Substitutions in a minibinder against a PadR family regulator

The starting design was a 75-residue minibinder, with an acidic loop followed by helices, directed at a bacterial transcriptional regulator of the PadR family.

Target sequence: MDARVLCLGVLTLGDASGYEIRKQFEEGPFAYFHEVSLGSIYPALAKLTGEGLVTFTEHAQDGKPDKKVYTLTEDGRAHFVKALDKDPASDKFRSEALYQMFFADFLSEERRLQVYNSYLGLHRAYVAEMEAETCGANLDGAPPGRRFVHGLGLVIYKAVIDYMENNRDLISIPAETER

Starting sequence: GDDDDDDDDDDSEYGREKRRGRRIYRIALLLLIEAIRAGDPSNADKIASLKSLLQSLERRFGFPPYEYYLERALQ

The binder's first helix ran from the target's S37, E26 and E27 to its A125, A128 and E129. Its second helix lay along the target helix bearing N117, S118, G121, L122 and R124, and its loop reached the target's G39 through D11. All structures and binding changes described here were computed, not observed in experiments. Substitutions are always in the binder, each made on the baseline, the best design up to that point.

Round 1. D11->N with R23->K likely left complex formation about unchanged, and the baseline stayed. N11 gave up the aspartate's hydrogen bond to the backbone of the target's G39. K23 lost the backbone bond to the target's E26 but formed salt bridges with E27 and E129, so keeping a positive charge there may have been enough.

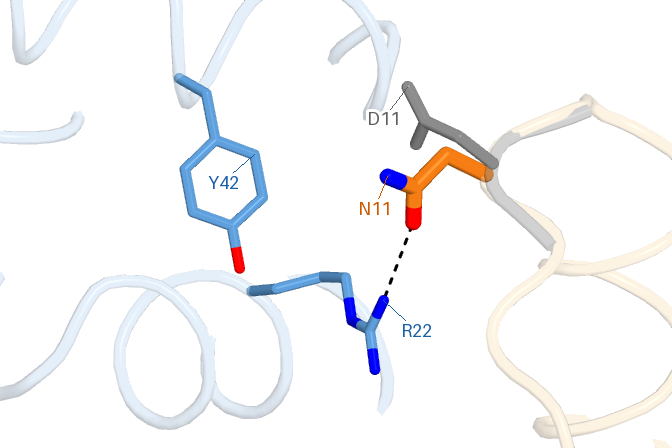
D11->N beside target R22 and Y42, with the old binder laid onto the new pose, the old side chain gray, the new one orange and target residues blue. The close-ups each come from a single predicted structure, whose polar contacts are dashed; the text counts only contacts that most of the models share.

Round 2. D8->E with R16->F was predicted to be favorable, and the pair became the baseline. R16 had rested against the target's S37, whereas F16 lay against E26 and L38. An aromatic ring suits leucine and the carbon stem of glutamate. E8 made no lasting contact, which points to F16, although neither substitution was tested alone.

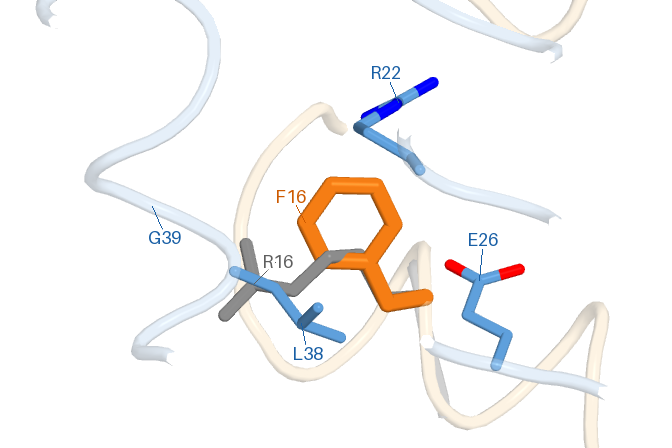
R16->F near target R22, E26 and L38, with the old binder laid onto the new pose.

Round 3. As a result of F16->R and I27->V, predicted affinity decreased, and both were dropped. R16 touched the target's S37 and L38 but no longer covered E26. V27, one carbon shorter than isoleucine, kept the target's A125 and lost E129. Either loss of packing could have been responsible.

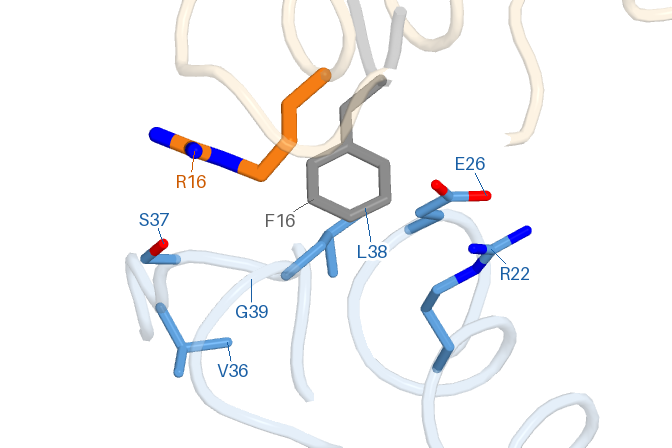
F16->R near target E26, S37 and L38.

Round 4. With L31->I and S56->I, modelled binding came out far weaker than for the baseline, which was kept. L31 had sat against the target's A128, and S56 had just grazed S118. The variant could not be placed reliably, so contacts offered no explanation. Branching close to the backbone may have fitted poorly at either position.

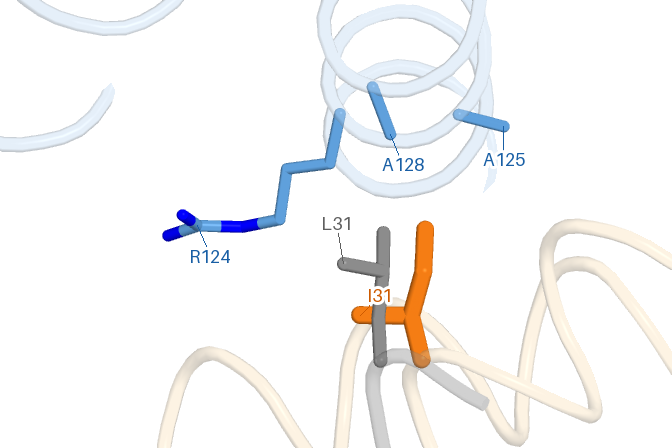
L31->I near target R124, A125 and A128.

Round 5. F16->Q, K46->E and S52->A together likely made little difference to complex formation and were not adopted. Q16 still touched the target's L38 and added hydrogen bonds to the backbone of V36 and L38. E46 lay against the target's R124 as lysine had. A52 lost serine's hydrogen bonds to the target's Q114 and S118 but stayed against N117 and S118. Gains and losses may have cancelled.

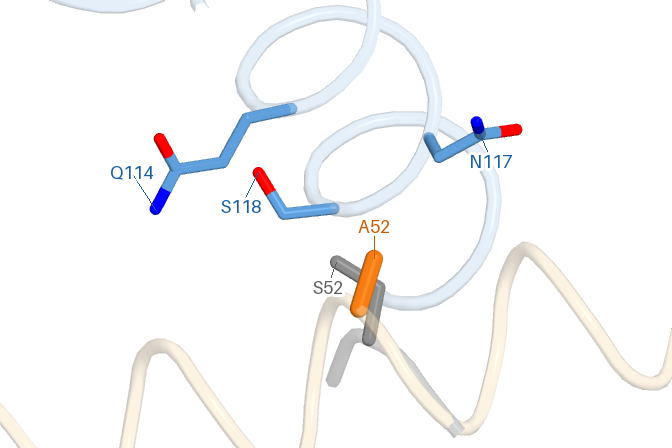
S52->A beside target Q114, N117 and S118.

Round 6. D11->R with R23->E was computed to be strongly unfavorable and was discarded. In this baseline D11 formed a salt bridge with the target's R22, which R11 gave up while settling against Y42. E23 replaced a salt bridge to the target's E129 with a negative charge close to both E27 and E129. That repulsion was a plausible cause, though both charge reversals may have contributed.

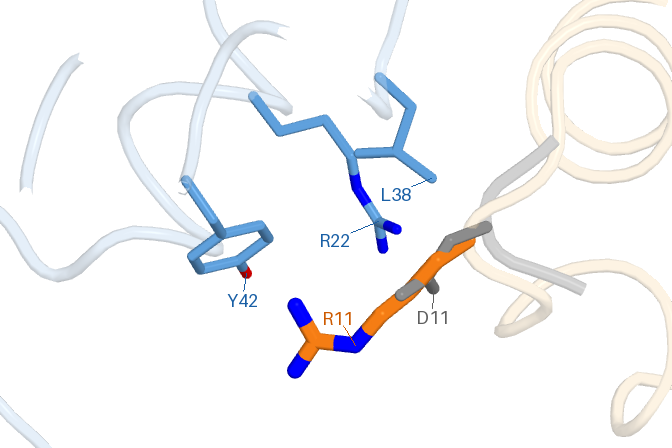
D11->R near target R22, L38 and Y42.

Round 7. Following D5->K, E13->D and L31->V, predicted affinity fell, and the baseline stood. Position 5 stayed clear of the target. D13 gained a hydrogen bond to the target's S37, and the binder's D45 gained a backbone bond to R124. V31, however, hardly reached the target's A128, suggesting that leucine's length mattered more than the new polar contacts.

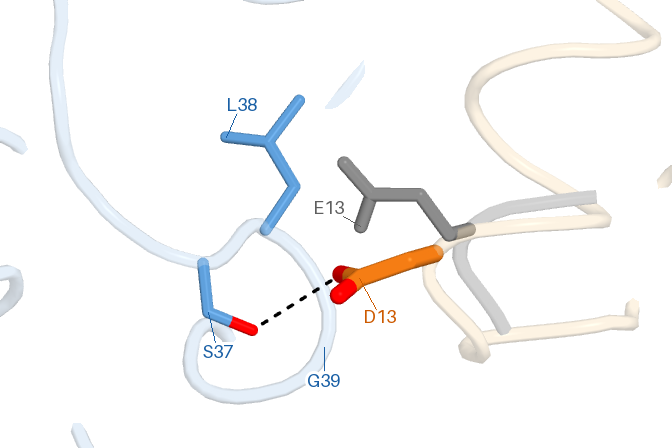
E13->D near target S37, L38 and G39.

Round 8. With R23->N, S52->M and L53->M, predicted binding was far weaker than for the baseline, and none was kept. No dependable pose emerged, leaving the cause unresolved. Asparagine removed the charge that had paired with the target's E129. Methionine at 52 may also have been too long for a site pressed against the target's N117 and S118.

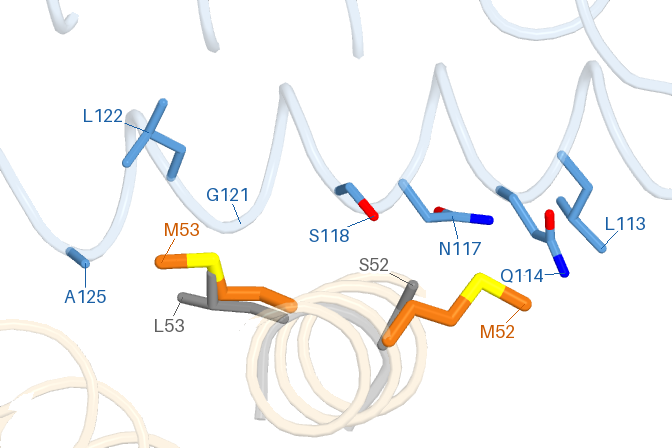
S52->M and L53->M along target N117, S118, G121 and L122.

Round 9. R20->E with D45->S likely disfavored complex formation, so the baseline remained. R20 had donated a hydrogen bond to the backbone of the target's E26. Glutamate could not do so and merely brushed Y126. S45 made only glancing contact with the target's L120 and R124. The lost bond and extra negative charge near an acidic patch may explain the decline.

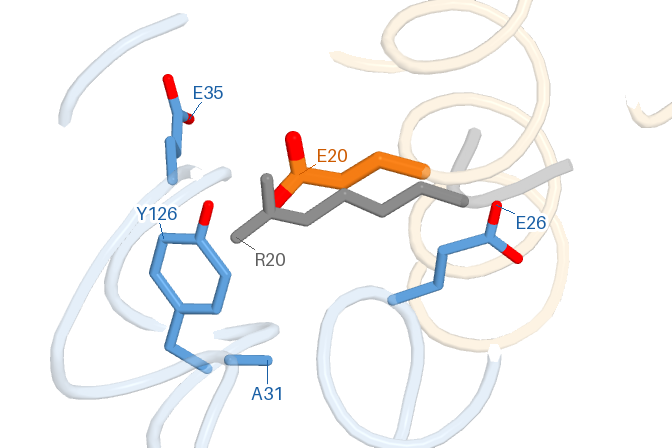
R20->E near target E26, E35 and Y126.

Round 10. D11->L with L53->A was favorable in the prediction and became the baseline. L11 traded the salt bridge with the target's R22 for packing against R22, G39 and Y42, plus a bond between its backbone and that of G39. The binder's E8 took over the salt bridge. A53 still met the target's G121 and L122, while the binder's L50 and L57 newly reached R124 and L122, respectively. The smaller residue may have let the second helix sit closer.

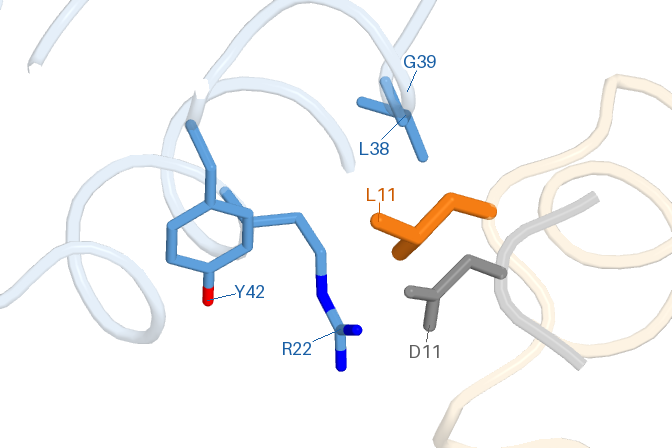
D11->L among target R22, L38, G39 and Y42.

Round 11. As a result of I27->T and Y66->L, computed affinity decreased, and neither was retained. Position 66 made no stable contact either way. T27 still touched the target's A125 and E129, but put a hydroxyl where a nonpolar group had been, probably a poorer match for alanine. The binder's L50 also left the target's R124, and new packing by R19 and I24 apparently did not compensate.

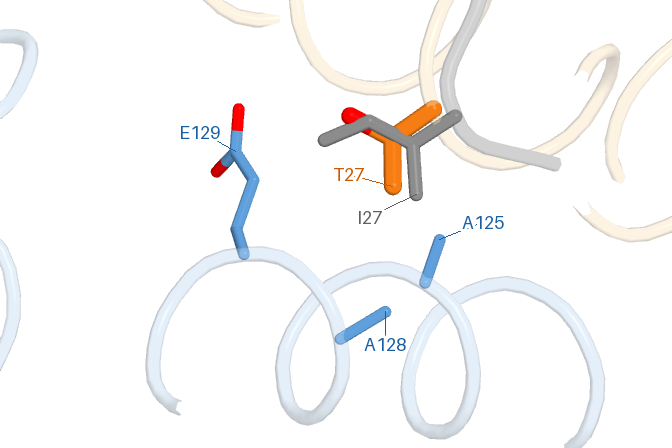
I27->T beside target A125, A128 and E129.

Round 12. With D9->N, L30->R and S52->A, modelled binding came out stronger than for the baseline, and all three were carried forward. N9 only skimmed the target's R22, and position 30 remained out of contact. A52 again shed serine's hydrogen bonds while staying against the target's N117 and S118. The contacts did not explain the gain. Alanine's preference for helices or the more positive net charge may have helped.

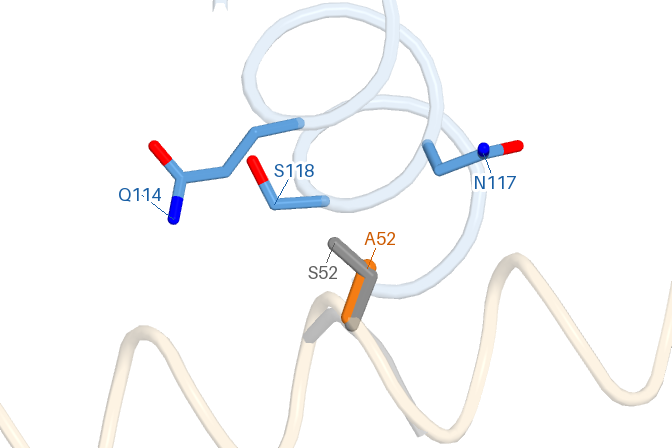
S52->A near target Q114, N117 and S118.

Round 13. L11->D with A53->L, restoring two starting residues, likely disfavored complex formation and was not adopted. D11 regained the salt bridge with the target's R22 but lost leucine's contact with L38. L53 touched the target's G121 and L122, yet the binder's L50 and L57 lost their packing, and R23 lost its backbone bond to E26. New contacts with the target's E176 evidently fell short. This mirrored round 10 and supported L11 and A53 as a pair.

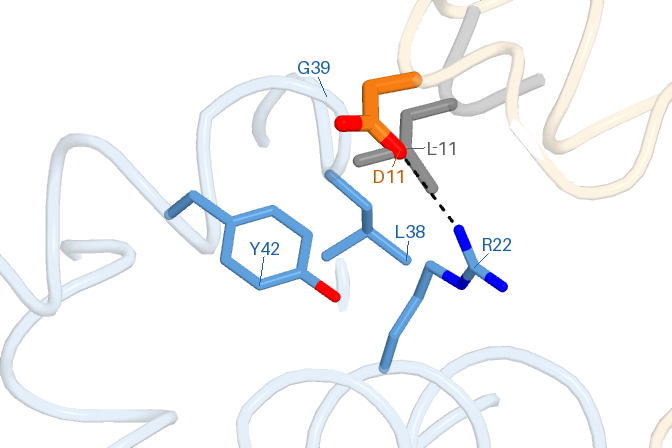
L11->D near target R22, L38 and Y42.

Round 14. D45->Q with L50->R was predicted to be strongly unfavorable, and the baseline held. D45 had by now formed a salt bridge with the target's R168, which neutral glutamine could not keep. R50 lost leucine's packing against the target's R124, as did the binder's K46. Removing an acid and adding a base beside these arginines probably worked against their charge.

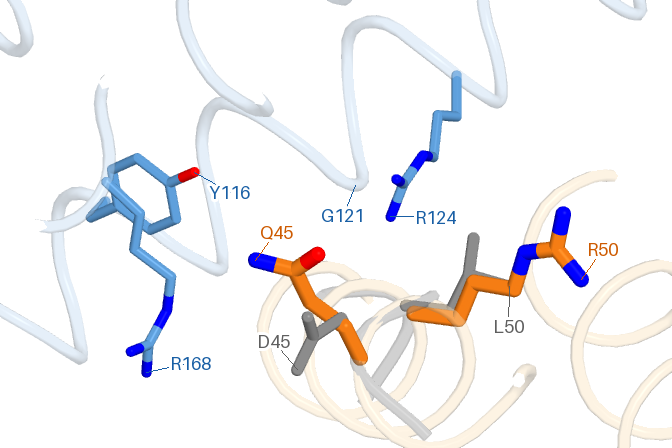
D45->Q and L50->R near target G121, R124 and R168.

Round 15. After R20->W and L57->V, predicted affinity dropped sharply, and both were discarded. W20 packed against and hydrogen bonded to the target's Y126, which arginine had only grazed, but the binder's I24 lost its own contact there. V57 no longer reached the target's L122, and the binder's L11 and L50 lost L38 and R124, respectively. The bulky ring, the shortened side chain or both may have unsettled the wider fit.

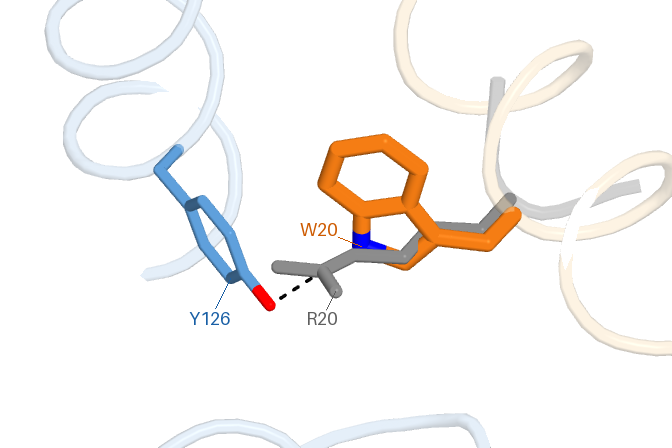
R20->W beside target Y126.

The best design overall came from round 12 and carried D8->E, D9->N, D11->L, R16->F, L30->R, S52->A and L53->A. It was predicted to bind far better than the start, with a confidently modelled interface.

Final sequence: GDDDDDDENDLSEYGFEKRRGRRIYRIALRLLIEAIRAGDPSNADKIASLKAALQSLERRFGFPPYEYYLERALQ

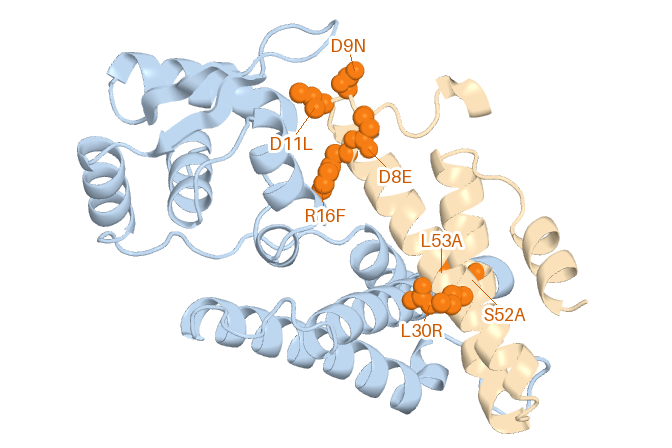
The final complex, with the target pale blue, the binder pale orange and side chains that differ from the start as orange spheres.

For this target, the predictions favored nonpolar packing flanked by matched charges, although every round combined substitutions and individual preferences remain inferences. Near the target's R22, L38 and Y42, they favored leucine at binder position 11, with E8 pairing with R22. Phenylalanine suited position 16, where glutamine may also serve. Along the first helix, they favored a positive residue at 23 facing the target's E27 and E129, with full-length I27 and L31 against A125 and A128.

On the second helix, the preferred design had small residues at 52 and 53, close to the target's S118 and G121. It placed L50 and L57 against the target's R124 and L122, kept the bond from S49 to R124, and offered an acid at 45 to R168. The predictions argued against acids at binder positions 20 and 23, arginine at 50, tryptophan at 20, long side chains at 52, and shorter residues at 27, 31 and 57.